# A nanobody against a GFA family protein

The target was a GFA family protein from Sphingomonadaceae.

Target sequence: MIIASCHCGGVELELPRAPEEILQCNCSICRKSGFMGVYYRDGEVAVRGAVDGYVRSDMAEPPCMTMWRCKTCGILTHWTLLDEWPYADMPRPDRMGVNARLLDPALIEGLPVQHNDGASM

Starting nanobody, numbered sequentially along the chain: QVQLVESGGGLAKPGGSLRLSCVATGTIFSGATLGWYRQAPGKDRELVAEIFGRSSPIYADSVKGRFTISRDDAKNAVYLQMSDLKSEDTAVYYCNIFRLYIGDRGVRLDLYWGQGTRVTVSS

Predicted structure:
Amino acid sequence: MIIASCHCGGVELELPRAPEEILQCNCSICRKSGFMGVYYRDGEVAVRGAVDGYVRSDMAEPPCMTMWRCKTCGILTHWTLLDEWPYADMPRPDRMGVNARLLDPALIEGLPVQHNDGASM
Amino acid sequence: QVQLVESGGGLAKPGGSLRLSCVATGTIFSGATLGWYRQAPGKDRELVAEIFGRSSPIYADSVKGRFTISRDDAKNAVYLQMSDLKSEDTAVYYCNIFRLYIGDRGVRLDLYWGQGTRVTVSS
């Protein structure tokens, strides 16, 4: 069991295993926030503590995800997909993202990095 | 440019075994969900098994304990080991890969299907 936490400790994420890779996106929210993605299934990560949600309203498509941050210190902790999936002809992925910056650096050092060009999407 | 090629289907007797393989070109498995689906005559396509990273695989109830999904990243391949086959397992089996991309203008799911490999289980 691995615990990732925000800066103030008010939010904890309980991970079932160490990540195997980092998914780094250059889209505007990842660039501005410094979010580094590691992915799990929705039910694999337990989140404890008070969080605020931001449903991404900047997208041209129907919004489909919430970016979550610690209510106290503001650190972006994870994202989830909306339960009411807005794309009728696509399957909803069983996926959430955790901010790898919240993990012990020893757990993420040297992991392969996949780069996504989200800014061009 | 992404291509998925299934193999390993064929005729089996009840209680028998088959191993399906799916080799991908034009992509890697990083960040992707890998799955096996099947479609029996006159029925809708249904999930058989899926795997994402090192998460526990998901299986349809009808195949739990009999089928095992696995991956070999060095060969860029996903497998379905089918054991204790039953007549109800007769179907065309498809592998798929999907990958979620989230960007500034929305979401794109890249969803790729193989051509399918037929499995027939009969006496």

All structures and effects described here were computed, and none was confirmed by experiment.

## Contacts from the three binding loops

The first design changed nanobody arginine 54 to glutamine, and computed binding stayed level. In CDR2, the arginine had rested against target Glu20 and formed a salt bridge with it. Glutamine made hydrogen bonds to the same residue, suggesting that a neutral polar partner sufficed. The starting nanobody remained the parent, the best design so far and the basis for the next.

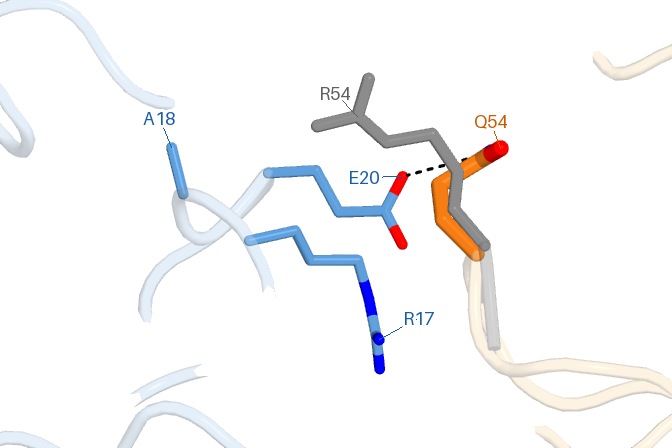
Arginine 54 to glutamine near target Arg17, Ala18 and Glu20, with the old side chain gray, the new one orange and target residues blue. Dashes in these pictures mark polar contacts in a single prediction; the text goes by what most predictions agree on, which may be fewer bonds.

Changing valine 107 to proline in CDR3 raised computed binding. Valine had touched target Cys64 and Tyr87, and proline added Trp85 and Met90. Its compact ring probably fitted these aromatic and sulfur-bearing side chains better, and may also have stiffened the loop. This design became the parent.

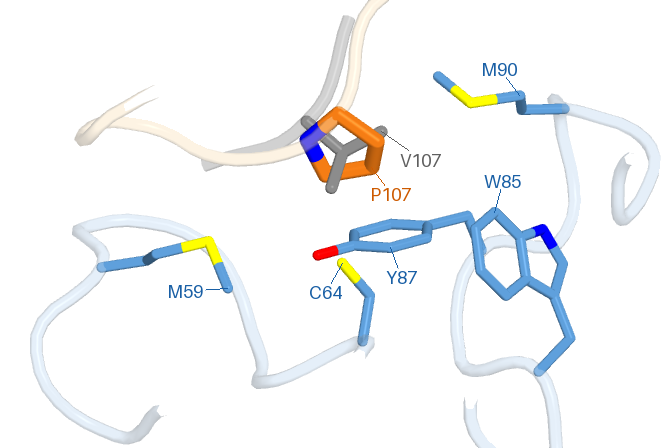
Valine 107 to proline among target Cys64, Trp85, Tyr87 and Met90.

Glycine 31 to phenylalanine, in CDR1, was predicted to be advantageous. The backbone hydrogen bond to target Glu21 survived, while the new ring lay against Glu21, Ile22, Leu23, Tyr39 and Gln114. Nanobody Leu100 also gained a backbone hydrogen bond to target Tyr39. Covering a partly nonpolar surface that glycine could not reach probably explained the gain, and the substitution was carried forward.

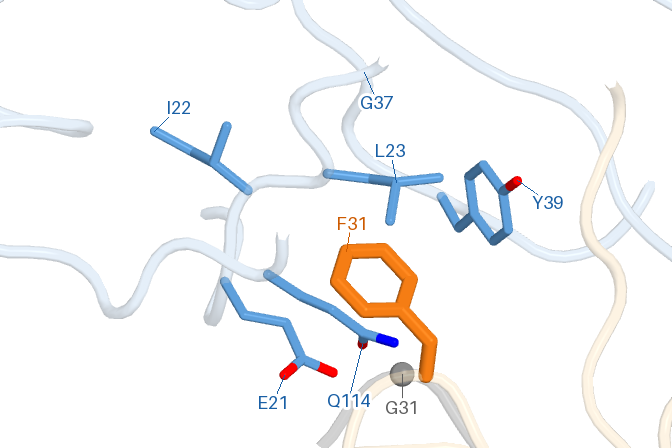
Glycine 31 to phenylalanine beside target Glu21, Ile22, Leu23, Tyr39 and Gln114.

The predicted effect of phenylalanine 98 to asparagine, in CDR3, was neutral. The ring had only grazed target Pro93, so little was apparently lost when asparagine made no lasting contact. The parent was kept.

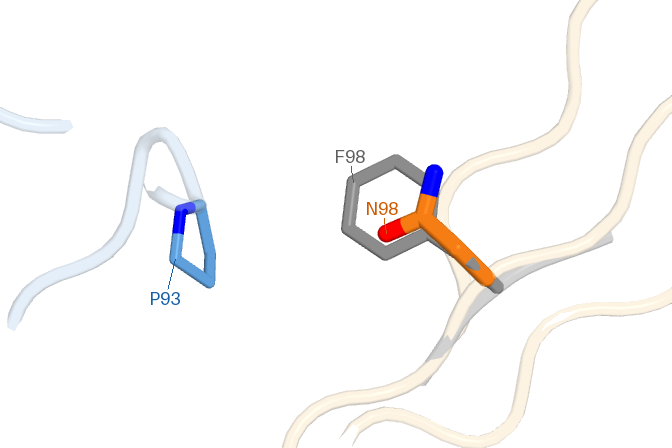
Phenylalanine 98 to asparagine near target Pro93.

Serine 30 to threonine and serine 55 to aspartate together lowered computed binding and were dropped. In CDR1, Thr30 still touched target Gln114 but lacked serine's hydrogen bond to Glu21. In CDR2, Ser55 had hydrogen-bonded to target Arg17 and Glu44 and leaned on Arg41, whereas aspartate merely brushed Arg17. Nanobody Phe52 and Arg108 also lost packing contacts. A carboxylate may have been unwelcome near target Glu44, but neither substitution was tested alone.

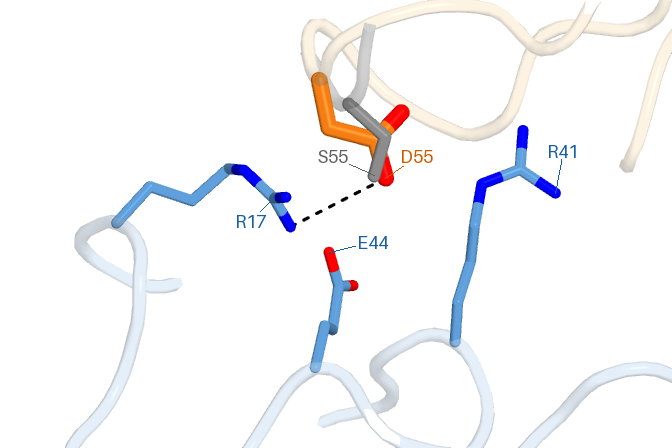
Serine 55 to aspartate near target Arg17, Arg41 and Glu44.

## The surfaces around target Ser28 and Arg41

Aspartate 104 to glutamate, in CDR3, was predicted to be tolerated. Both acids sat against target Cys27 and Ser28, near the like charge of Asp58, and hydrogen-bonded to the side chain and backbone of Ser28. Glutamate reached target Ala119 but gave up a salt bridge to Arg56 and a backbone hydrogen bond to Met121, so these seemed dispensable. The parent retained aspartate.

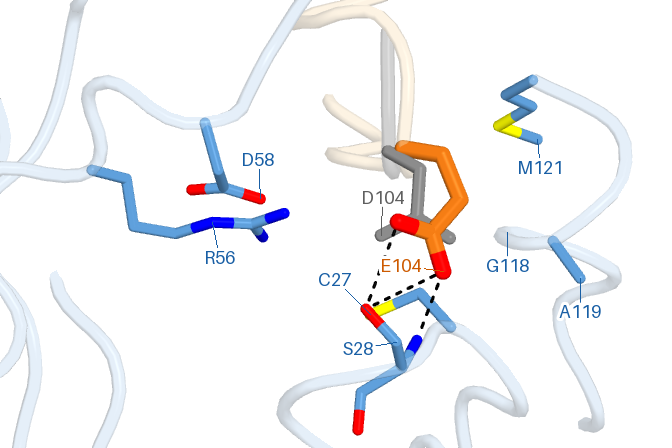
Aspartate 104 to glutamate among target Cys27, Ser28, Arg56, Asp58 and Ala119.

Computed binding went down with phenylalanine 52 to isoleucine. The CDR2 ring had spanned target Tyr39, Tyr40, Arg41 and Arg95, while isoleucine reached only the arginines. Nearby, nanobody Arg54 lost its salt bridge, and Ser55 lost contacts with target Arg17 and Arg41. A flat ring probably suited these planar groups better and helped position the loop. Phe52 stayed.

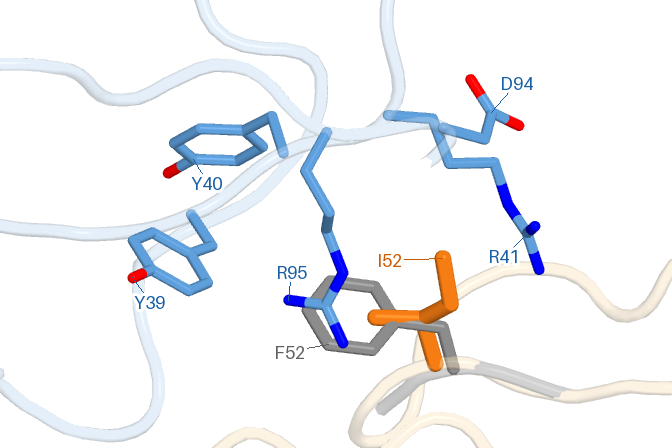
Phenylalanine 52 to isoleucine beside target Tyr39, Tyr40, Arg41 and Arg95.

Isoleucine 58 to tryptophan, also in CDR2, was expected to hurt and was not adopted. Isoleucine had nestled against target Arg41, which the larger indole hardly touched. The bulky ring may have been unable to settle along the arginine's aliphatic stem.

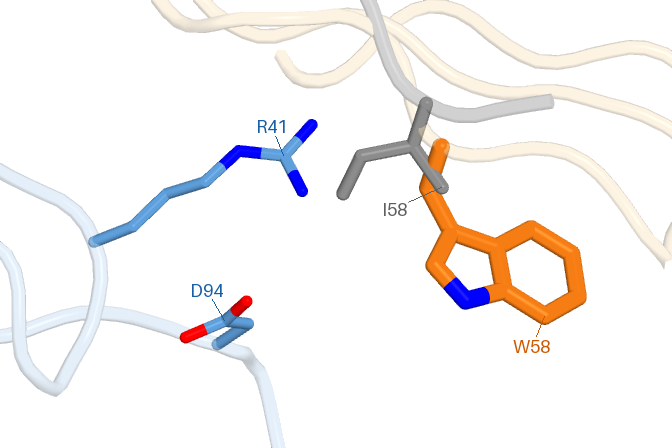
Isoleucine 58 to tryptophan near target Arg41 and Asp94.

For phenylalanine 52 to tryptophan combined with serine 55 to valine, the predicted effect was negative. Tryptophan kept the same target neighbors as phenylalanine. Valine touched target Arg17 but lost serine's hydrogen bonds to Arg17 and Glu44 and its contact with Arg41. Removing the hydroxyl was a plausible cause, though a poorer fit of tryptophan could not be excluded. The parent stood.

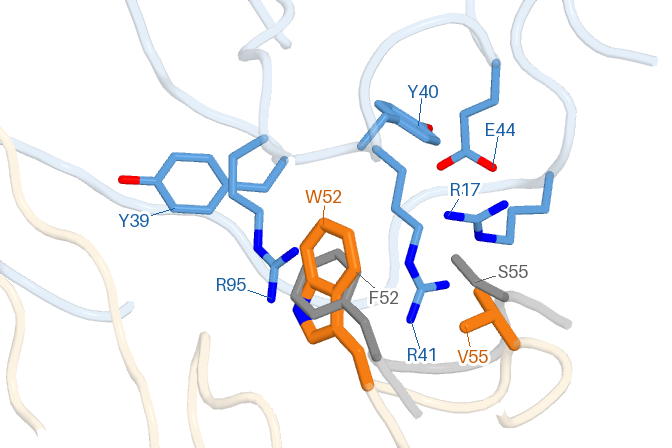
Phenylalanine 52 to tryptophan and serine 55 to valine, with target Arg17, Tyr39, Tyr40, Arg41, Glu44 and Arg95.

## Along CDR3

Aspartate 104 to alanine was predicted to be damaging and was discarded. Alanine made only backbone hydrogen bonds, to target Ala60, Gly118 and Met121, and the contacts with Cys27, Ser28 and Arg56 disappeared. Nanobody Leu100 also lost its hydrogen bond to target Tyr39. Because the glutamate design had managed without that bond or the salt bridge, the hold on target Cys27 and Ser28 seemed the important loss.

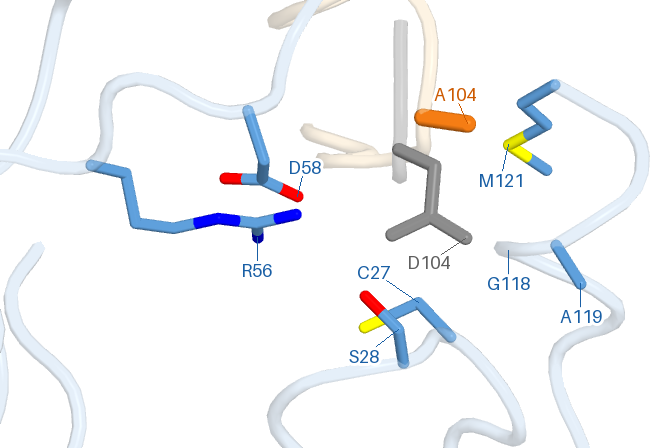
Aspartate 104 to alanine among target Cys27, Ser28, Arg56, Gly118 and Met121.

With aspartate 104 to leucine and proline 107 to phenylalanine, computed binding fell sharply. Leucine still lay against target Cys27 and Ser28 but lacked the hydrogen bonds to Ser28. Phe107 touched the same residues as proline, yet contacts shifted along the loop: the backbone of nanobody Arg105 traded target Glu61 for Ala60, and nanobody Leu109 left target Pro91. Lost polar contacts and a disturbed loop may both have contributed. Neither substitution was kept.

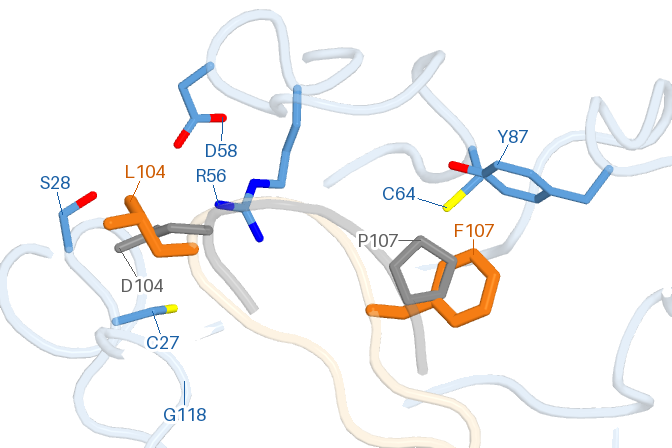
Aspartate 104 to leucine and proline 107 to phenylalanine, with target Cys27, Ser28, Arg56, Cys64 and Tyr87.

Leucine 100 to threonine left computed binding about the same. Leucine had contacted target Trp79, Pro93 and Arg95 and made a backbone hydrogen bond to Tyr39; threonine kept only Pro93. Other CDR3 packing also thinned, although nanobody Ile102 gained target Cys64. The contacts did not explain why this cost so little. The parent was unchanged.

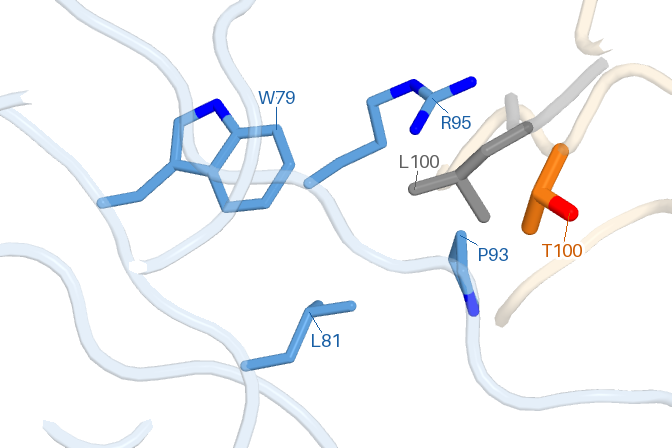
Leucine 100 to threonine near target Trp79, Leu81, Pro93 and Arg95.

Arginine 108 to asparagine was expected neither to help nor to hurt, and was not carried forward. Either side chain rested on target Met121, a contact that apparently needed no positive charge. Nanobody Tyr101 meanwhile exchanged target Met121 for Leu23.

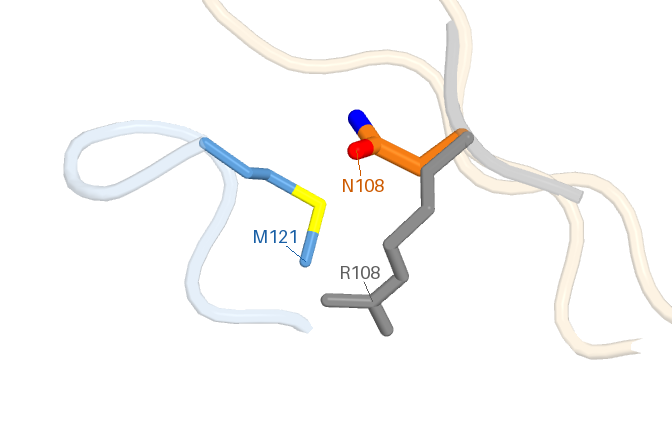
Arginine 108 to asparagine beside target Met121.

Arginine 105 to tyrosine was predicted to be tolerated, leaving the parent in place. Tyrosine preserved the packing and backbone hydrogen bond with target Met121, added contact with Ser120 and lost the backbone bond to Glu61. Arginine had formed no salt bridge here, which may explain why it was replaceable.

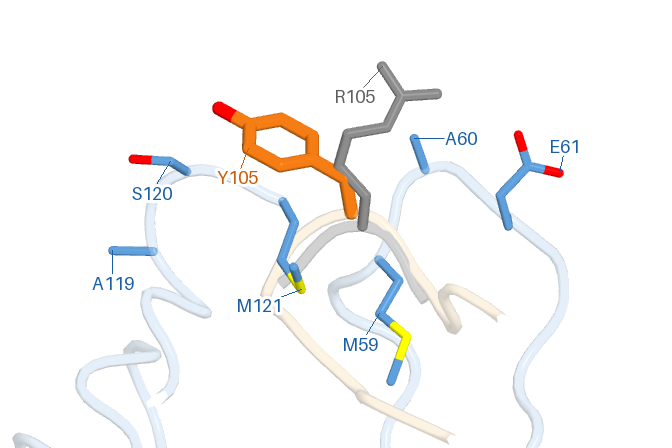
Arginine 105 to tyrosine near target Glu61, Ser120 and Met121.

## The surfaces around target Arg17 and Trp79

Glycine 53 to aspartate, in CDR2, made no appreciable difference to computed binding. Where glycine had no stable contact, aspartate formed a salt bridge with target Arg17. It also approached the like charge of target Glu20, while nanobody Phe52 lost contact with target Tyr40 and Arg41. Gains and losses plausibly cancelled, and glycine stayed.

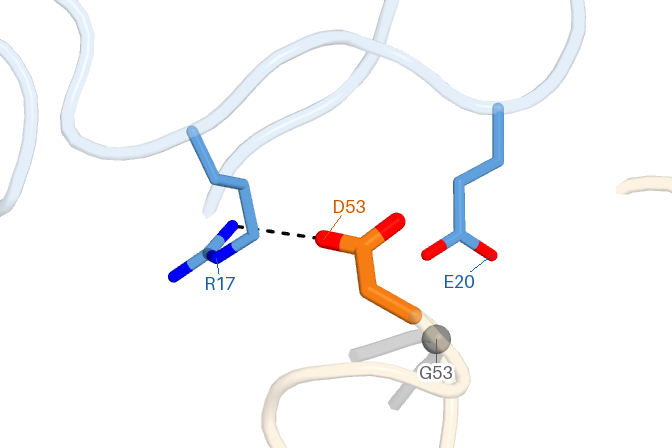
Glycine 53 to aspartate beside target Arg17 and Glu20.

When leucine 100 to phenylalanine was paired with tyrosine 101 to phenylalanine in CDR3, computed binding went up. Phe100 retained leucine's contacts and added target Leu81 and Trp85. Phe101 kept target Asn116 and Met121 and added Leu23 and Gln114. Nanobody Arg99 gained a hydrogen bond to target Gln114, while nanobody Ser55 lost its bond to target Glu44. Broader nonpolar packing was the likely benefit, though neither ring could be credited separately. Both were kept.

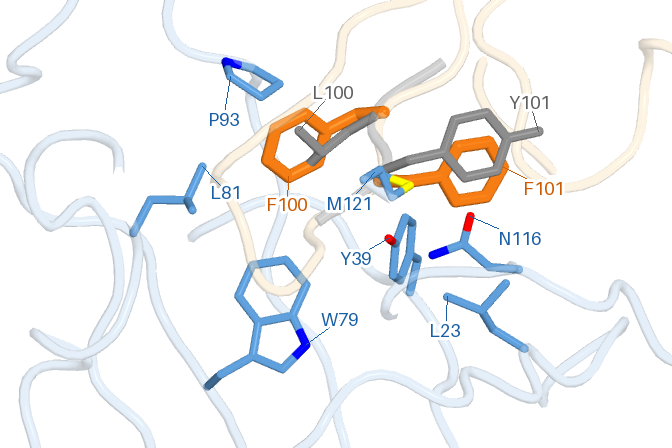
Leucine 100 to phenylalanine and tyrosine 101 to phenylalanine, with target Leu23, Trp79, Leu81, Pro93, Asn116 and Met121.

## The whole interface

That design was the best overall, combining glycine 31 to phenylalanine, leucine 100 to phenylalanine, tyrosine 101 to phenylalanine and valine 107 to proline. Its computed binding was far better than that of the starting nanobody, and its interface was predicted with confidence.

Final nanobody: QVQLVESGGGLAKPGGSLRLSCVATGTIFSFATLGWYRQAPGKDRELVAEIFGRSSPIYADSVKGRFTISRDDAKNAVYLQMSDLKSEDTAVYYCNIFRFFIGDRGPRLDLYWGQGTRVTVSS

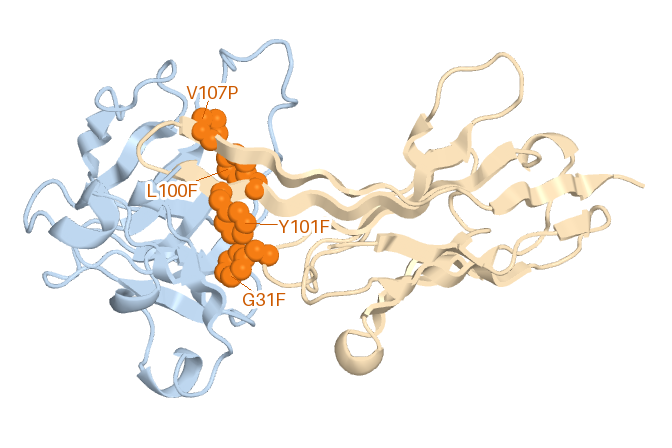
The final complex, with the target pale blue, the nanobody pale orange and side chains that differ from the start as orange spheres.

The predictions favored fuller coverage of the target's nonpolar surfaces: phenylalanine at nanobody position 31 against target Leu23 and Tyr39, the phenylalanine pair at 100 and 101, and proline at 107 against target Trp85 and Tyr87. They also favored keeping an acid at 104 to hydrogen-bond with target Ser28, along with nanobody Phe52, Ile58 and, less certainly, Ser55. Positions 53, 54, 98, 105 and 108 each accepted the one alternative tried, and making or breaking a salt bridge was a poor guide to the outcome.

The substitutions to avoid, by these predictions, were alanine at 104, isoleucine at 52 and tryptophan at 58, together with the pairs Thr30 with Asp55, Trp52 with Val55 and, above all, Leu104 with Phe107.